Binding a basic surface on the ribonuclease P protein

How does a small protein grip a surface where lysines and arginines surround a few nonpolar side chains? Charged groups are costly to take out of water, and that cost must be repaid at the interface. The target here is the ribonuclease P protein component from Alcaligenaceae, and the binder is a 93-residue minibinder.

Target sequence: MNTARATFSSAARLLRPSEYVAALKGRRVAKGALFVVSTPRGGANSPQPRLGLIIGKKQAKRAVTRNTIKRIIRESFRLQQNRLPNRDIVFRLHAKIEPCTLTALKKQVRQEADTLLKQVTKC

Starting design and first lead: HKLTKKELKEVIKKIRELVEKPDFDNEDNADKIFDILEKFRDEDIDESLLHFLIAIIIYNSDDDDYPVSKKDVKKALKEVKKSKKFKKWMKEQ

Structure prediction before any mutation:
Amino acid sequence: MNTARATFSSAARLLRPSEYVAALKGRRVAKGALFVVSTPRGGANSPQPRLGLIIGKKQAKRAVTRNTIKRIIRESFRLQQNRLPNRDIVFRLHAKIEPCTLTALKKQVRQEADTLLKQVTKC
Amino acid sequence: HKLTKKELKEVIKKIRELVEKPDFDNEDNADKIFDILEKFRDEDIDESLLHFLIAIIIYNSDDDDYPVSKKDVKKALKEVKKSKKFKKWMKEQ
Repeated sequence: MNTARATFSSAARLLRPSEYVAALKGRRVAKGALFVVSTPRGGANSPQPRLGLIIGKKQAKRAVTRNTIKRIIRESFRLQQNRLPNRDIVFRLHAKIEPCTLTALKKQVRQEADTLLKQVTKC
Repeated sequence: HKLTKKELKEVIKKIRELVEKPDFDNEDNADKIFDILEKFRDEDIDESLLHFLIAIIIYNSDDDDYPVSKKDVKKALKEVKKSKKFKKWMKEQ
């Protein structure tokens, strides 16, 4: 029986620029108001799903904002990890984050991350 | 999508700025790089250039999980400058 936990391990993270390149030149599998999600072309390319995050300073100037966004996406990924394809998945923040409370930011980011990752599972 | 002559000139200018006058901490670099990648999505671009461009993006976006240091970006730049394929391509433009 698979007893996989919802954890975010180092093996599930993209570590090198070349890994990001393959996903970014690949297919845009989902897009929302804040994020674009890309994967490399072809089928499964790793023994497990892996996550890369591109949260630029231009879109989110404050480090606390960028770290919050990354944490929420990692949580969403971790909770869905067993349903995701064995592919590299890259989120890119394409929209500028408007001023808002940290609570409002967390809610918006989580809702979109959950939605976009569900779209990835249908690929 | 084939680039127009004008679009190619604009992209080459952005690449030249990044390679010849590097400012790795410039927040606008990501926009330039994504524009380059989008315009060259279906093109055969020098692998050392691609590695360098992505290294800049990662360096400026996610230090707490750190996959890329400033040292790594500088190393990637050196590889671009050594690349015979890149030099030939830029000269042809």

All structures and binding outcomes here are computer predictions, not measurements.

Problem. What follows from E to K at position 27, in the binder's helix 2, with D to H at loop position 42?

Solution. Predicted affinity is lower. Binder E27 lay against target K57, and binder D42 formed a salt bridge with target R41. The variant cannot be placed reliably, but removing two acids plausibly weakens attraction to this basic surface.

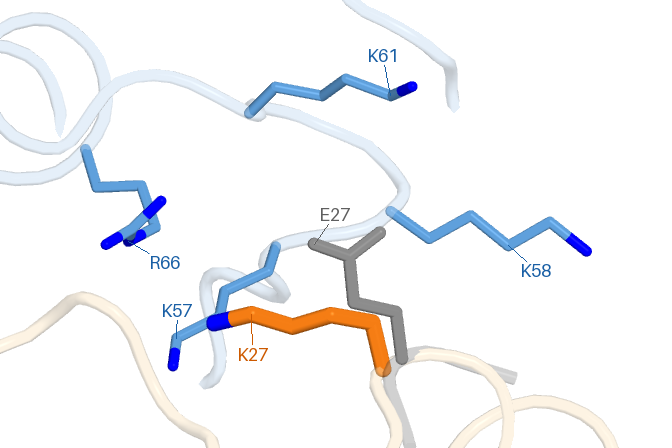
E to K at position 27, overlaid on the earlier pose near target K57 and K58, with the old side chain gray, the new orange and target residues blue. Each close-up shows one of several predicted models, with close polar atoms joined by dashes; the description keeps to bonds found in a majority of the models.

Problem. How does the binder fare with E to D at position 38 and R to S at position 41 in helix 2, plus I to L at position 58 in helix 3?

Solution. It outperforms the start in silico and becomes the current lead. The shorter acid pairs with target R92 as well as R28. Serine gives up arginine's backbone hydrogen bonds but removes a positive charge near target arginines. Leucine extends position 58's packing from target Y20 to P17 and I54. Any of the three could contribute.

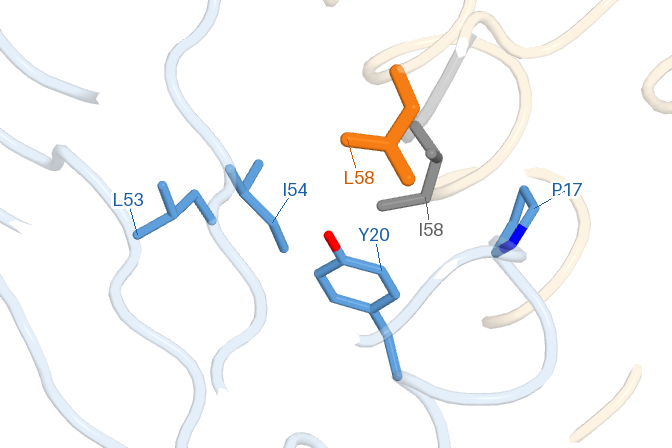
I to L at position 58, with target P17, Y20 and I54.

Problem. What about S to R at position 41, with L to A at position 50 in helix 3?

Solution. This is a predicted gain, and both carry forward. The binder shifts, and arginine hydrogen-bonds to the backbone of target K25 and G26, despite nearby like charges, where serine had no lasting partner. Leucine covered target V21 and K25, whereas alanine only grazes V21. The smaller residue may let helix 2 settle differently.

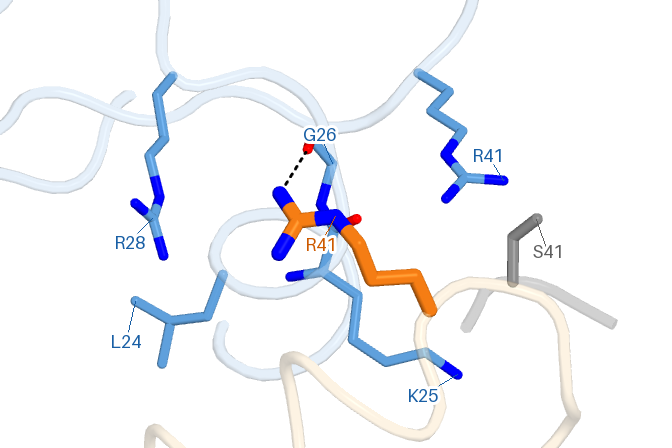
S to R at position 41 in the new pose, with target K25, G26 and R28.

Problem. Consider D to W at position 28 and F to Q at position 34 in helix 2, with Y to W at loop position 66. What happens?

Solution. Predicted affinity is far lower. Position 28 loses its salt bridge to target K58. Glutamine only brushes target R92, where phenylalanine covered L24, I54 and R92, and position 66 stays peripheral. Lost charge pairing and lost packing may both matter.

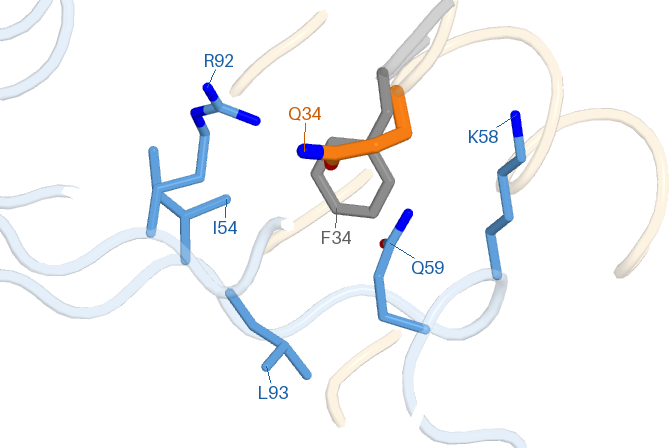
F to Q at position 34 in the new pose, with target I54 and R92.

Problem. How do D to W at position 42 and D to Q at position 62, both in loops, affect binding?

Solution. The design is predicted to bind more weakly. Binder D42 paired with target R41, and binder D62 with target R66. Neutral replacements cannot keep these salt bridges, which is a likely reason.

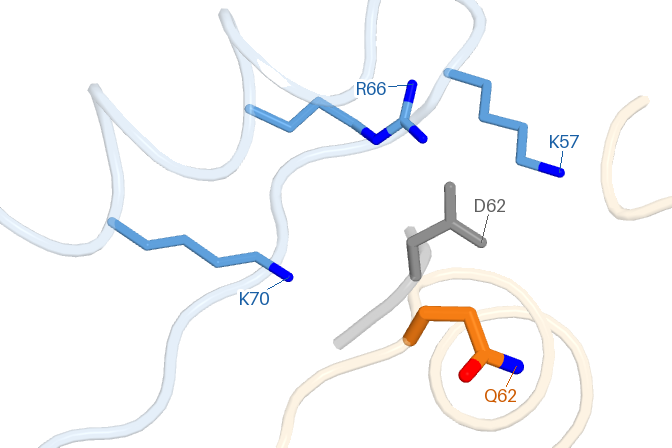
D to Q at position 62, with target R66 and K70.

Problem. What results from L to V at position 37, in helix 2, and D to W at position 62?

Solution. The result is a large predicted loss. Valine keeps leucine's contact with target L24 but no longer reaches V21. Tryptophan retains a backbone hydrogen bond to target K70 but forfeits the salt bridge to R66.

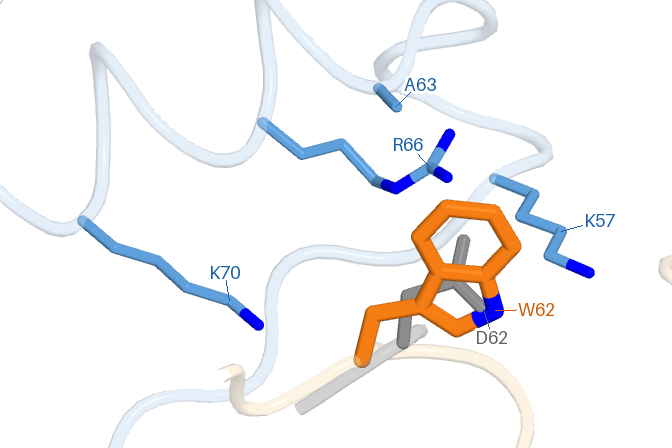
D to W at position 62, with target A63, R66 and K70.

Problem. And L to K at position 37, with D to F at loop position 63?

Solution. This design underperforms badly in silico. Lysine trades packing on target V21 and L24 for a hydrogen bond to the L24 backbone, bringing positive charge toward a basic protein. Phenylalanine rests on target Y20, which aspartate only skimmed, but removes an acid. The charge change may outweigh that packing.

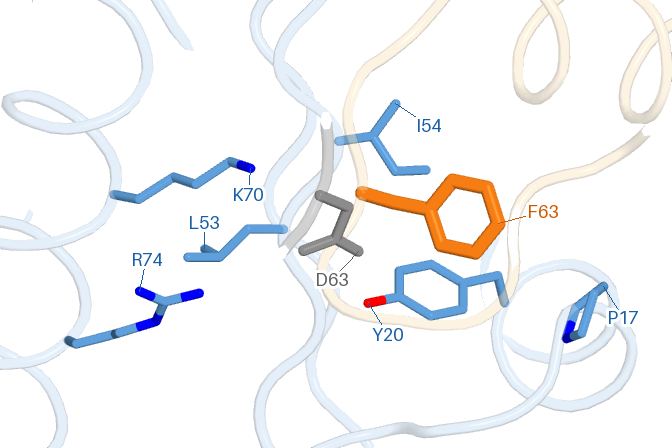
D to F at position 63, with target Y20, K70 and R74.

Problem. Take I to V at position 54 in helix 3, Y to V at position 66, and K to E at position 78 in helix 4. How do they compare with the current lead?

Solution. Predicted affinity is about the same, so the lead stays. Binder V54 touches target P17, Y20 and V21, as isoleucine did. Binder V66 sits against target L15 and P17, which tyrosine grazed. Neither residue at position 78 steadily contacts the target.

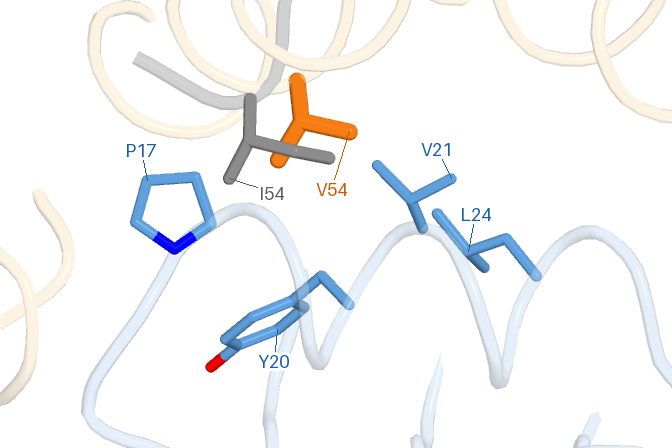
I to V at position 54, with target P17, Y20 and V21.

Problem. What comes of F to E at position 34, with N to H at position 60 in helix 3?

Solution. The design is predicted to bind more tightly and becomes the current lead. In a shifted pose, position 34 leaves target L24, I54 and R92 to lie against K58. Position 60's backbone hydrogen bond moves from target K57 to R66. Binder E27 gains a salt bridge to target K57, while binder D28 and D31 lose theirs to target K58. Extra negative charge may help, though neither substitution is tested alone.

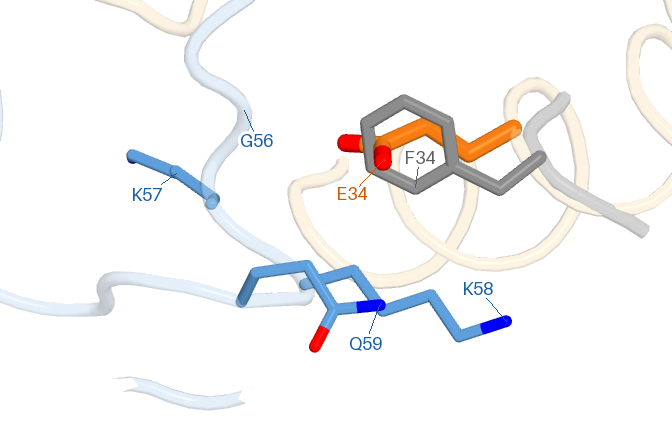
F to E at position 34 in the new pose, with target K57 and K58.

Problem. What is the effect of E to I at position 34 and D to N at position 63?

Solution. Predicted binding hardly changes, and neither is kept. Position 34 exchanges target K58 for L24 and R92. Asparagine replaces salt bridges to target K70 and R74 with hydrogen bonds to Y20 and the L53 backbone. These trades appear to balance.

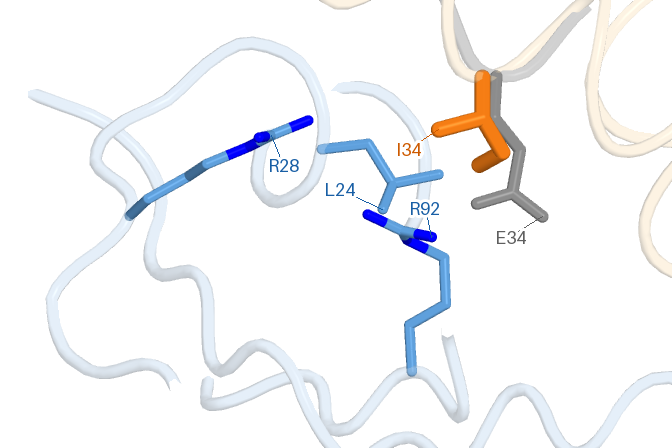
E to I at position 34 in the new pose, with target L24 and R92.

Problem. How does a design with E to Q at position 34, I to Q at position 54 and Y to F at position 66 perform?

Solution. It is predicted to bind far more weakly. Position 34 moves from target K58 to R92. Binder Q54 makes hydrogen bonds to the target backbone, but puts a polar amide where isoleucine met target Y20, V21 and L24, probably at a cost in desolvation. In the current lead, binder Y66 hydrogen-bonds to target S10 and rests on L14 and R74. Phenylalanine lacks the hydroxyl and moves to target L15 and P17.

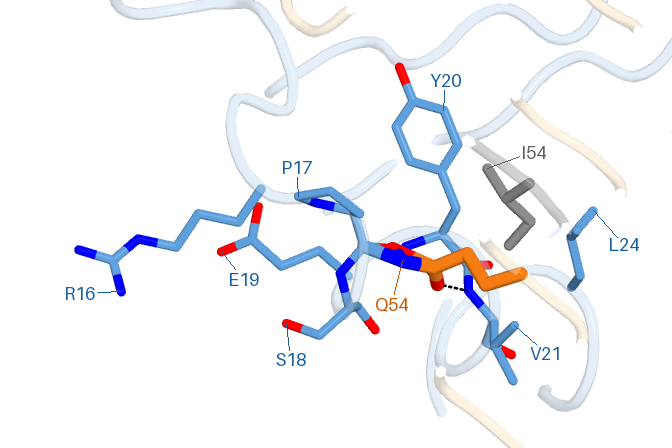
I to Q at position 54, with target P17, Y20, V21 and L24.

Problem. Within helix 2, what do I to S at position 33 and D to E at position 38 do?

Solution. The design roughly ties in silico, leaving the lead in place. Position 33 has no stable target contact either way, and both acids at position 38 pair with target R92.

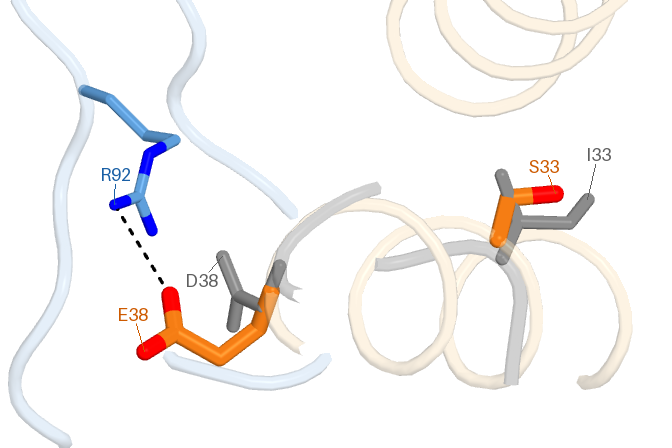
D to E at position 38 and I to S at position 33, with target R92.

Problem. What if D to E at position 38 comes with F to L at position 40, also in helix 2?

Solution. The pair is predicted to destabilize the complex greatly. The pose moves, and the acid switches from target R92 to R28. Leucine grazes target K25, while phenylalanine had no steady target partner. Binder F40 might support the fold, but the contacts do not explain so large a loss.

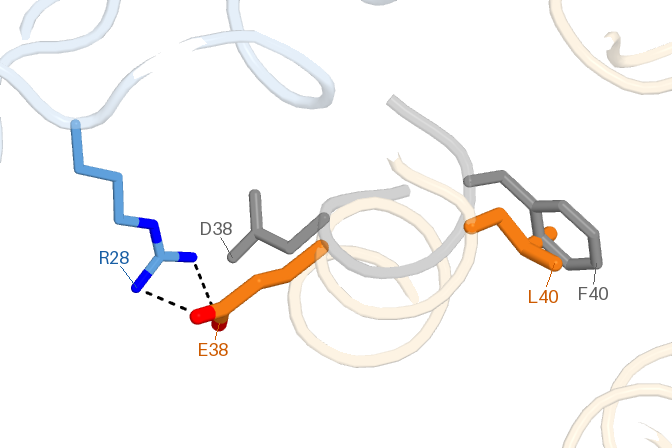
D to E at position 38 and F to L at position 40 in the new pose, with target R28.

Problem. What follows from D to N at position 42, I to V at position 57 in helix 3, and D to S at loop position 65?

Solution. Predicted affinity is much lower. Position 42 goes from no steady contact to brushing target R41, and valine sits more firmly on target I54. Serine, however, loses the salt bridge to target R71. Removing two acids is a plausible cause.

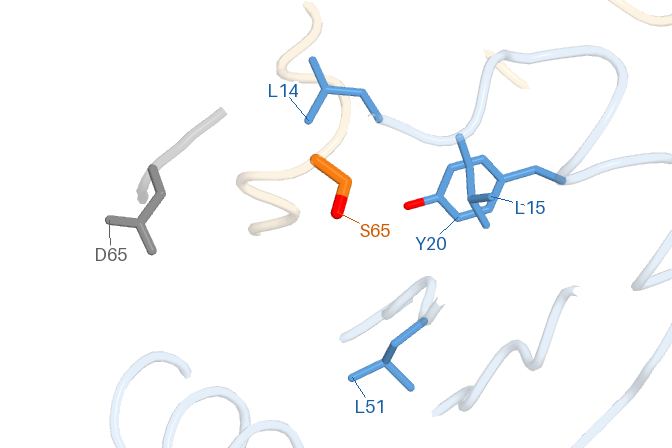
D to S at position 65 in the new pose, with target L14 and Y20.

Problem. How do E to I at position 34 and D to E at position 38 behave together?

Solution. They give a predicted loss, although each appeared in a design that tied. Position 34 moves from target K58 to R92, while position 38 leaves target R92 for R28. The effect of each may depend on its neighbours.

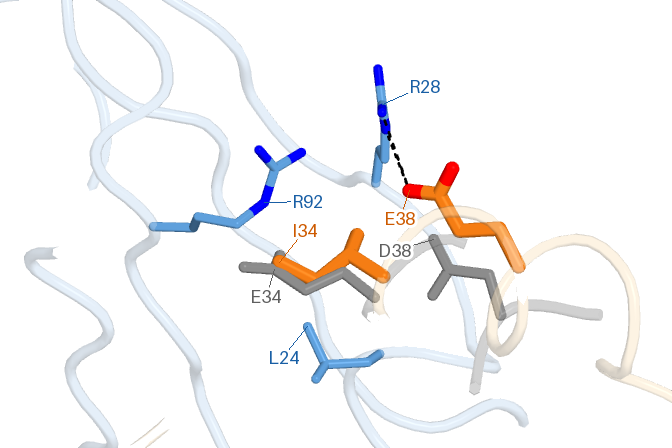
E to I at position 34 and D to E at position 38 in the new pose, with target R28 and R92.

Problem. What happens with I to V at position 54 and Y to H at position 66?

Solution. The design strongly underperforms in silico. Valine keeps target Y20 and V21 but swaps L24 for P17. Histidine touches target L15 instead of S10, L14 and R74. The earlier lead tolerated substitutions at both positions, perhaps because its tyrosine was scarcely engaged.

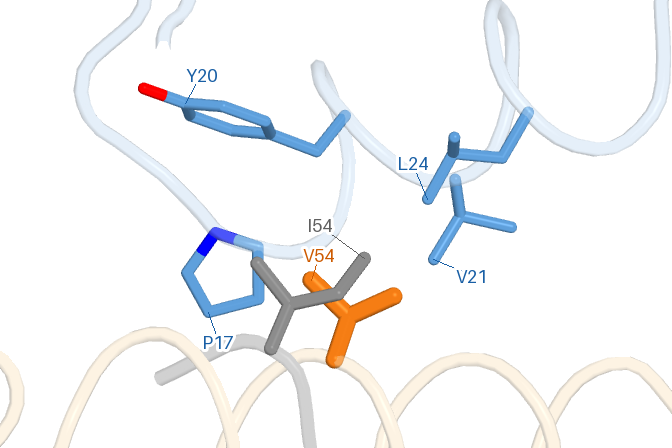
I to V at position 54, with target P17, Y20, V21 and L24.

Problem. What about S to N at position 61, in helix 3, with Y to F at position 66?

Solution. Binding is predicted to be far weaker. Asparagine adds a hydrogen bond to the backbone of target L53 but loses serine's side-chain bond to K70 and backbone bond to R66. Phenylalanine touches target S10 without tyrosine's hydrogen bond. Either substitution could be responsible.

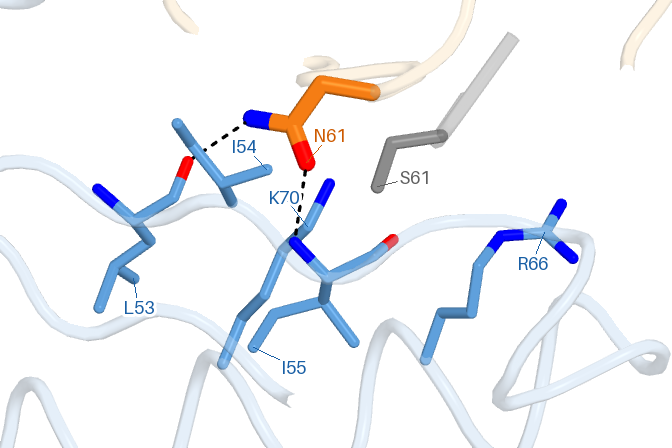
S to N at position 61, with target L53, I55, R66 and K70.

The best design overall carries F to E at position 34, E to D at position 38, L to A at position 50, I to L at position 58 and N to H at position 60. Its interface is confidently modelled, and its predicted affinity is far higher than the start's.

Final sequence: HKLTKKELKEVIKKIRELVEKPDFDNEDNADKIEDILDKFRDEDIDESLAHFLIAIILYHSDDDDYPVSKKDVKKALKEVKKSKKFKKWMKEQ

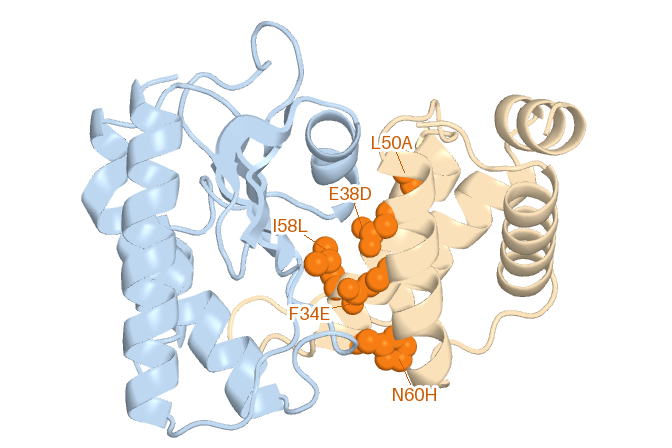
The final complex, with the target pale blue, the binder pale orange and side chains that differ from the start as orange spheres.

The predictions favor a nonpolar centre flanked by acids. Binder A50, I54 and L58 cover the patch formed by target P17, Y20, V21 and L24. On one flank, binder E27, D35 and D38 pair with target K57, K58 and R92. On the other, binder D63, D64 and D65 meet target K70, R71 and R74. Hydroxyl side chains are favored at binder positions 61 and 66, where serine and tyrosine bond to target K70 and S10.

The predictions generally disfavor removing acids without compensating contacts, putting polar residues at binder positions 37 and 54, and replacing binder Y66 once it is engaged. Because every design combines substitutions and the pose often moves, these preferences remain inferences.